The target was a DUF5753 domain-containing protein from Streptomyces.

Target sequence: MDRAKLPLFFQDFALIEAEAISRMCYEPLLIPGLLQTENYARALFSAHCPPLGEEMIDQNVEARLSRQKLLTRTPPVETCFIIGETALKSMAGSIEVVRGQLQHLLKQGEMRNIEIQVMPSDRGFHPGLNGPVVLMETMEHRQVGYIESQGVGLVITDPAQVSGFALRYGKLRTQALNAEDSAQLIERVAGDT

Starting minibinder sequence: SMMNILTFDYEDKAEAKARAKKFEKKGYTAERYPAKGPFYEYFYAVFDDDGEIVAYILVAKKQ

A model of the two together, with the target as the first chain:
Amino acid sequence: MDRAKLPLFFQDFALIEAEAISRMCYEPLLIPGLLQTENYARALFSAHCPPLGEEMIDQNVEARLSRQKLLTRTPPVETCFIIGETALKSMAGSIEVVRGQLQHLLKQGEMRNIEIQVMPSDRGFHPGLNGPVVLMETMEHRQVGYIESQGVGLVITDPAQVSGFALRYGKLRTQALNAEDSAQLIERVAGDT
Amino acid sequence: SMMNILTFDYEDKAEAKARAKKFEKKGYTAERYPAKGPFYEYFYAVFDDDGEIVAYILVAKKQ
């Protein structure tokens, strides 16, 4: 017996996300991974520090795109995204990459289970200044938070901490543009790009 | 690596198996486990030499 393995991988973010019946996300500086085009994702991984090898870039891009099938699962998973206005304007490779990404957001926002809101740059201080957050509910009605910074992720299951994230997300939702105004802003940014 | 576990999501069992084989060719171990919930039938967990998971390969249920 040269190996005994007992990973608690059902606590991993990836498997929790696979069970989720709803997923809410705030991304102040980047387009959320579930909404990224191939060209956008490749530009992002190509800018990684320390540099990734070509094979690792390809693998990460492939995995990112593959994970997006969550958006079209049956029964539908309710997915909500609040995206910072800064993220829409960030230069990700070329103007063509940015424009293609913004056009993709407009198309995805037409799906009934996908809601896209934009947080305008003029909101001043708000709870989202502390960085991105993901909130999920599983099939067992368990509430789970997830935060990631600098490539390091932390799954949050403590109910008091999750409740705090839910409160802050609620405040972000009220300060963001509604879906219709958000789509109009995205169209404007795409036209100016 | 990226600190993040890679996730692949396939509807086609042959594609999922091919992905697992790509990892095995590189020296990783892929093991199959039953999935929970309504979306996936099973998944592979991919392990490195130290027994750490580097990827999940999810196989969707037929719709």

All structures and effects described here came from a structural model and are unverified predictions, not measurements.

The first mutant carried M3R and Q63L, and its predicted binding was essentially unchanged from the starting design, which served as the baseline. Both mutations lay in binder loops. M3 had made no consistent contact, and the arginine only grazed target G151. The leucine rested against target T74, as the glutamine had.

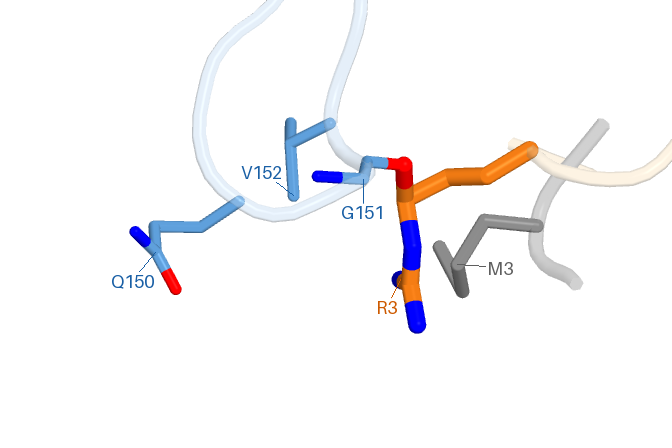
Binder mutation M3R near target Q150, G151 and V152, with the old side chain in gray, the new one in orange and target residues in blue. Throughout, dashed lines are the polar contacts of just the one model drawn; the text counts only contacts that most of the models share.

M3L, Y56H and Q63N together came out level with the baseline in the prediction. On the binder's fourth strand, Y56 had packed against target F9, D12, A14 and L15 and hydrogen-bonded to D12. Histidine gave up the packing but kept the bond, as its ring can also act as a donor. Binder L3 reached target H48 and binder A45 met target F9, possibly offsetting the lost packing, while binder N63 let go of target T74.

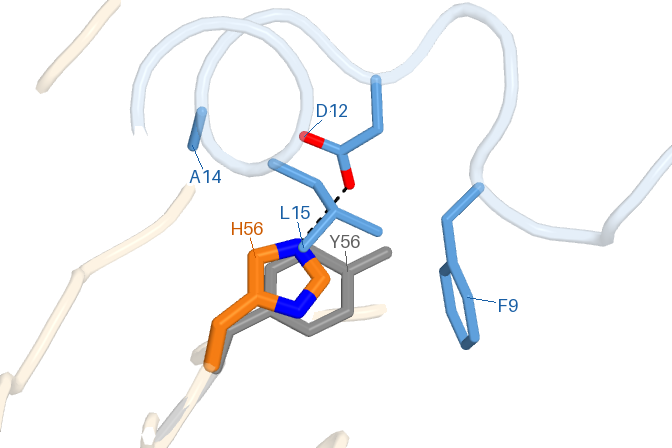
Binder Y56H with target F9, D12, A14 and L15.

With D9W and T29W, computed binding again held steady. On the first strand, binder D9 had formed backbone hydrogen bonds to target S66 and K69. Tryptophan kept the S66 bond and lay against target A18, K69 and R73, while binder W29 packed against target R3. The binder shifted, however, and its Y40 lost hold of target R73, so new contacts may simply have replaced old ones.

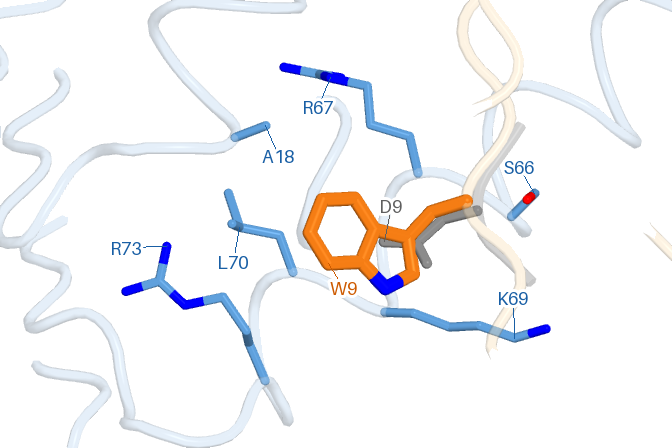
Binder D9W among target A18, S66, R67, K69, L70 and R73.

The mutant combining M2W, Y33F and Y56Q was a much poorer predicted binder. It could not be placed reliably on the target, so its contacts were unknown. In the baseline, binder M2 had only brushed target G151, and binder Y33 had packed against target F9. Removing the ring that bonded to target D12 from binder position 56 was a plausible cause, but the three mutations were not separated.

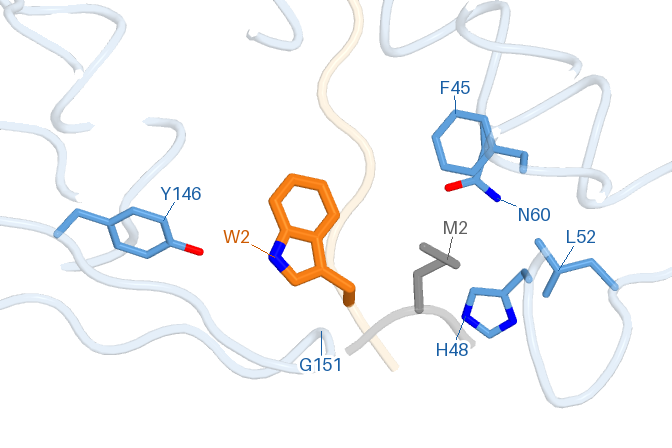
Binder M2W, with the mutant laid onto the baseline pose, near target F45, H48, L52, N60, Y146 and G151.

I5L, T7I and Q63N left predicted affinity about where it was. Replacing threonine with the more hydrophobic isoleucine on the binder's first strand turned glancing contacts with target A14 and R67 into packing. Binder L5 and N63 stayed at the fringe of the interface. The binder loop at 37–39 also engaged target E19, yet these additions brought no net gain.

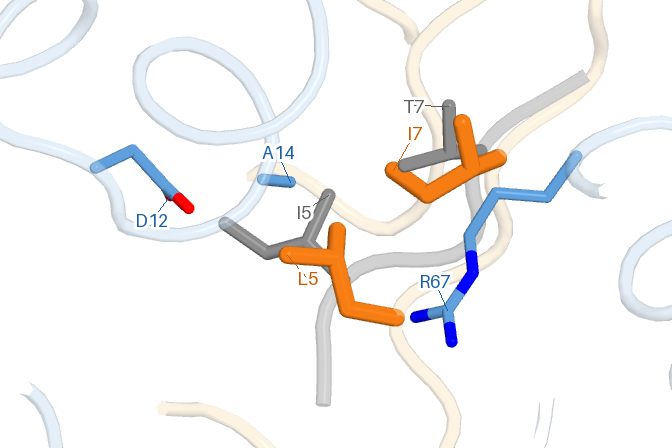
Binder T7I and I5L with target D12, A14 and R67.

Computed binding went down sharply with K36Q, F47M and Y56G, and the model found no dependable binding mode. Binder K36 had packed against target F10, whereas binder F47 had made only slight contact with target K5. Glycine at binder position 56 removed both the ring and the donor for target D12. That position was again a suspect, though the other mutations could have contributed.

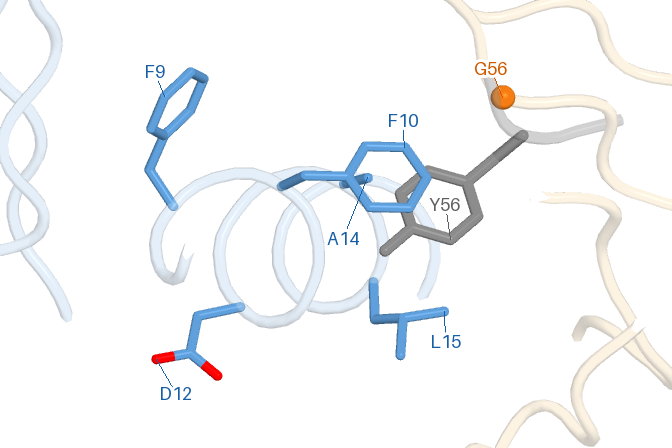
Binder Y56G with target F9, F10, D12, A14 and L15.

R19Q with Q63R made no appreciable difference to predicted binding. On the binder's helix, R19 had formed a salt bridge with target E62, and glutamine replaced it with a hydrogen bond, suggesting that a neutral polar partner could suffice. Binder R63 made no lasting contact, another sign that touching target T74 mattered little.

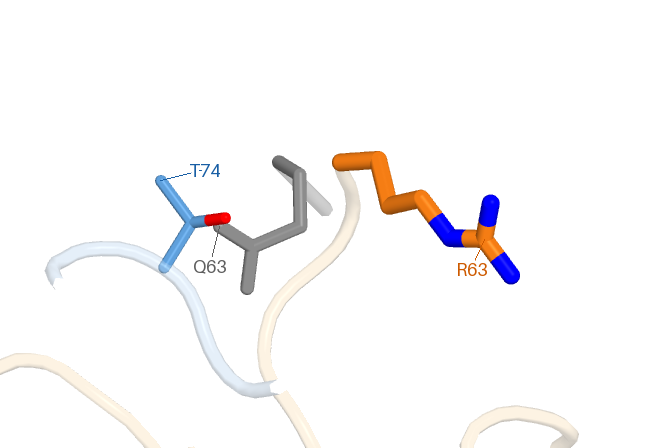
Binder Q63R beside target T74.

Predicted affinity was lower for the mutant bearing Y10H, F39I and Y40F, whose position on the target was uncertain. Binder Y10 had hardly reached target K69, but the other two residues belonged to a well-engaged loop. Binder F39 had packed against target R73, P75 and V77, and binder Y40 against target A18 and R73, with a hydrogen bond to R73. Phenylalanine lacks tyrosine's hydroxyl, which may have cost that bond.

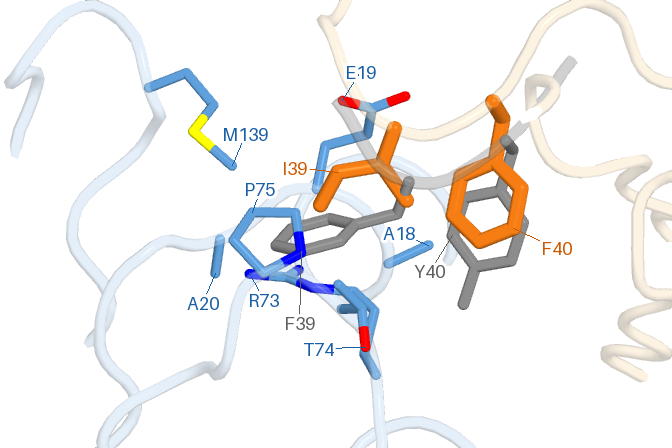
Binder F39I and Y40F with target A18, E19, A20, R73, T74, P75 and M139.

Y40W paired with F43Y came out behind in the prediction. Binder W40 still packed against target A18 and R73, but hydrogen-bonded to the A18 backbone instead of to R73. On the third strand, binder F43 had touched target F9, F10 and L15, whereas the more polar tyrosine kept only L15. Either change could have explained the decline.

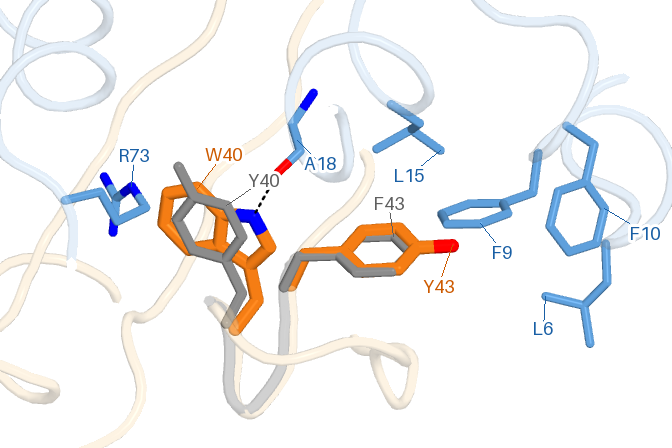
Binder Y40W and F43Y with target L6, F9, F10, L15, A18 and R73.

Predicted binding was reduced by Y10R and P38G. Binder R10 found no stable partner. Binder P38 had packed against target M139, and glycine exchanged this for a backbone hydrogen bond to target E19. The binder moved, gaining contacts through its I5 but pulling its L6 away from target Q59, N60 and A63. A more flexible loop might have allowed the shift, though the effects of the two mutations could not be told apart.

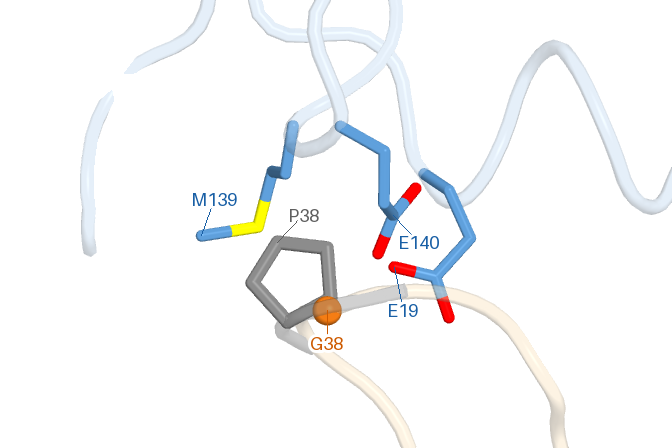
Binder P38G near target E19, M139 and E140, with the old binder laid onto the new pose.

The M3F and T7I mutant was neither a better nor a poorer predicted binder. Binder F3 packed against target H48, where the methionine had lacked a regular partner, and binder I7 again packed against target A14 and R67. The binder loop at 37–40 gained contacts with target E19. As before, extra packing at positions 3 and 7 brought no computed advantage.

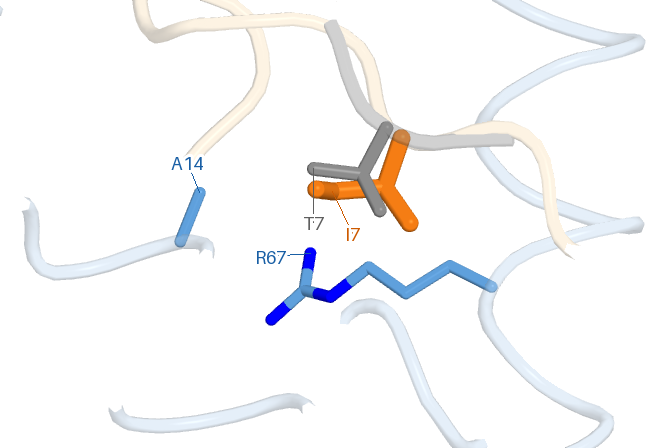
Binder T7I with target A14 and R67.

For F39G with F43Y, computed binding stayed about the same. Without its ring, binder position 39 only skimmed target R73, T74 and P75, but the neighboring P38 packed against target E19 and P75, perhaps compensating. Binder Y43 again contacted only target L15. Its tolerance here pointed toward Y40W as the likelier liability in the earlier pair. The starting design was still the baseline.

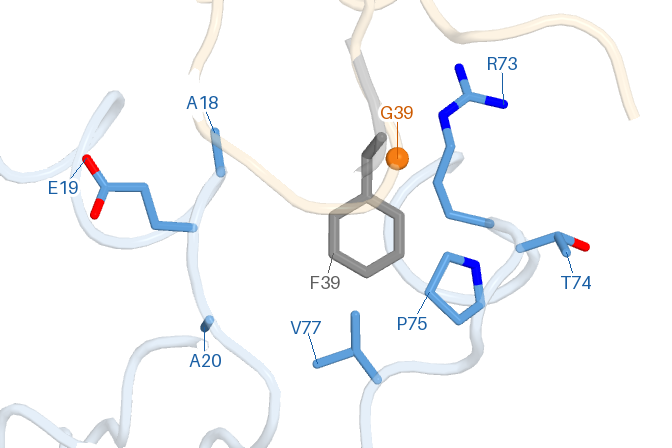
Binder F39G with target A18, E19, A20, R73, T74, P75 and V77.

Predicted affinity was higher with L6R and T7V, and this mutant became the baseline. In the loop before the first strand, binder R6 kept the leucine's packing against target Q59, N60 and A63, reached M56 and hydrogen-bonded to Q59. Arginine suits such a partly polar helix face because it has a long aliphatic stem and a hydrogen-bonding tip. Binder V7 packed against target R67. The pose also shifted, bringing binder M2 onto target F13 and binder G37 and P38 to target E19, so the gain could not be assigned to one contact.

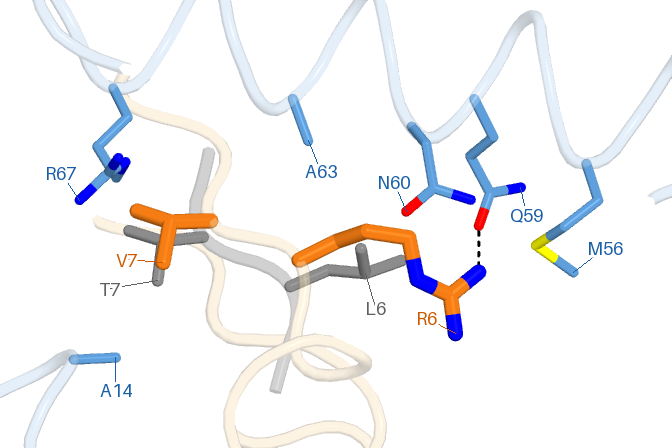
Binder L6R and T7V with target A14, M56, Q59, N60, A63 and R67.

Adding I5T and F8W improved predicted binding further, and both were carried forward. On the first strand, binder F8 had lain against target Q59, E62 and A63. Tryptophan preserved this packing and added a hydrogen bond to E62, which an indole NH can donate and a phenyl ring cannot. Binder position 5 remained marginal, just brushing target A14. W8 was thus the likelier source of the gain, although it was not tested alone.

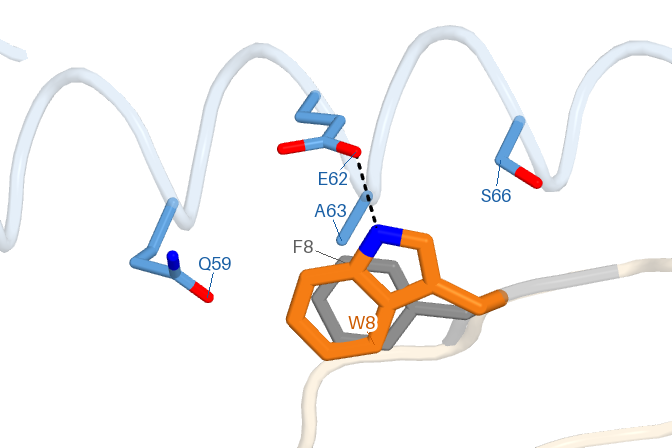
Binder F8W with target Q59, E62, A63 and S66.

W8Y and Y56K together came out far behind the new baseline in the prediction, with no trustworthy placement on the target. The mutations replaced the binder rings that had hydrogen-bonded to target E62 and D12, respectively. Lysine could in principle pair with D12, but its flexible chain would be a poor substitute for a flat ring against target A14 and L15. The share due to W8Y was unknown.

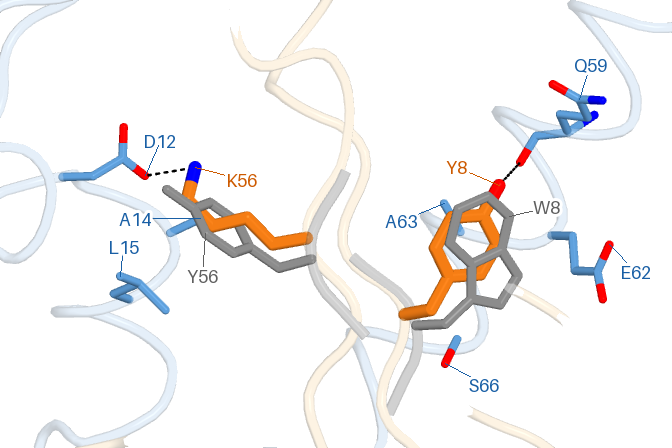
Binder W8Y and Y56K with target D12, A14, L15, Q59, E62, A63 and S66.

D9E, Y40W and Y56F gave a much lower predicted affinity. Binder E9 retained the salt bridge that D9 made with target R73 in this baseline, but lost the backbone bonds to target S66 and K69. Binder W40 again bonded to the target A18 backbone in place of R73, and lost contact with target E19. Binder F56 packed against target F9, D12, A14 and L15, but had no hydroxyl to offer D12. Binder R6 and W8 also left target Q59. The loss of several hydrogen bonds probably mattered, though no single mutation could be blamed.

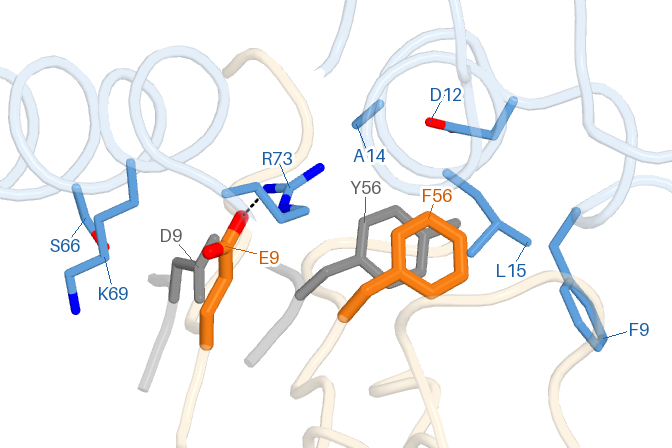
Binder Y56F and D9E with target F9, D12, A14, L15, S66, K69 and R73.

The mutant with R6P, Y10F and P38M was a better predicted binder and replaced the baseline. Binder P38 had packed against target E19 and M139. Methionine, which has the backbone NH that proline lacks, hydrogen-bonded through its backbone to E19 as binder G37 stopped doing so. Unlike the earlier glycine, it also packed against target P75. Binder P6 gave up most of the arginine's contacts, while binder F23 settled against target Q59, and binder F10 remained peripheral. The contacts did not fully explain the gain, and any stiffening of the loop by P6 was conjecture.

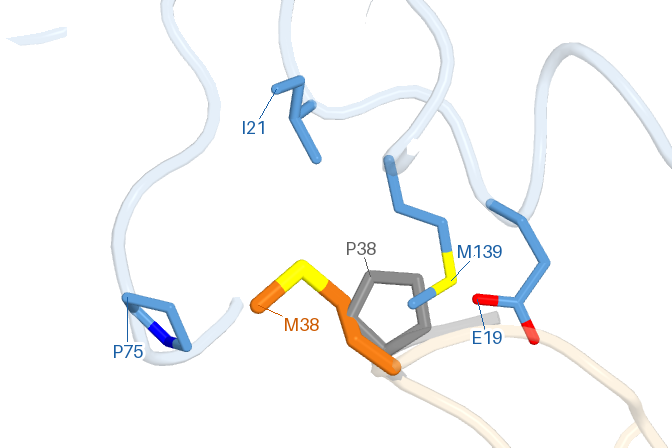
Binder P38M with target E19, I21, P75 and M139.

This mutant was the best design overall, with a confidently modelled interface and much higher predicted affinity than the start. It differed from the starting design by I5T, L6P, T7V, F8W, Y10F and P38M.

Final minibinder sequence: SMMNTPVWDFEDKAEAKARAKKFEKKGYTAERYPAKGMFYEYFYAVFDDDGEIVAYILVAKKQ

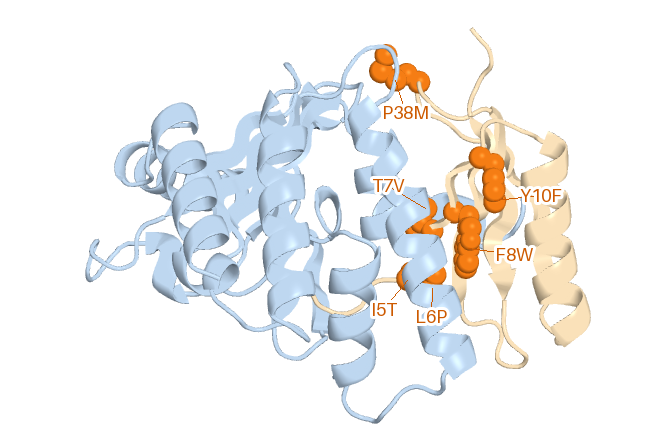
The final complex, with the target in pale blue, the binder in pale orange and side chains that differ from the start as orange spheres.

Overall, the predictions favored aromatic residues that both packed and donated a hydrogen bond. At binder position 56, this meant tyrosine facing target F9, D12, A14 and L15. Histidine was tolerated, whereas every mutant with glutamine, glycine, lysine or phenylalanine there fell far behind, always alongside other mutations. At binder position 8, tryptophan was favored against the target helix bearing Q59, E62, A63 and S66. At binder position 40, tyrosine bonded to target R73, and mutants with phenylalanine or tryptophan were poorer predicted binders.

Around these residues, the favored design covered target F9 with binder Y33, F43, A45, F47 and I53. It made backbone hydrogen bonds from binder D9 to target S66 and K69, and from the binder loop at 38–40 to target E19, with hydrophobic M38 and F39 against target P75. Binder V7 packed against target R67, binder M2 and M3 lay against target H48, and binder R19 and K26 paired with target E62 and E55.

Binder position 6 accepted very different side chains, and the changes tried at 3 and 63 made little difference, so added contact alone was no guide to computed affinity. The predictions chiefly argued against removing the hydrogen-bonding ring at 56, replacing the tyrosine at 40, or changing several of these central residues at once.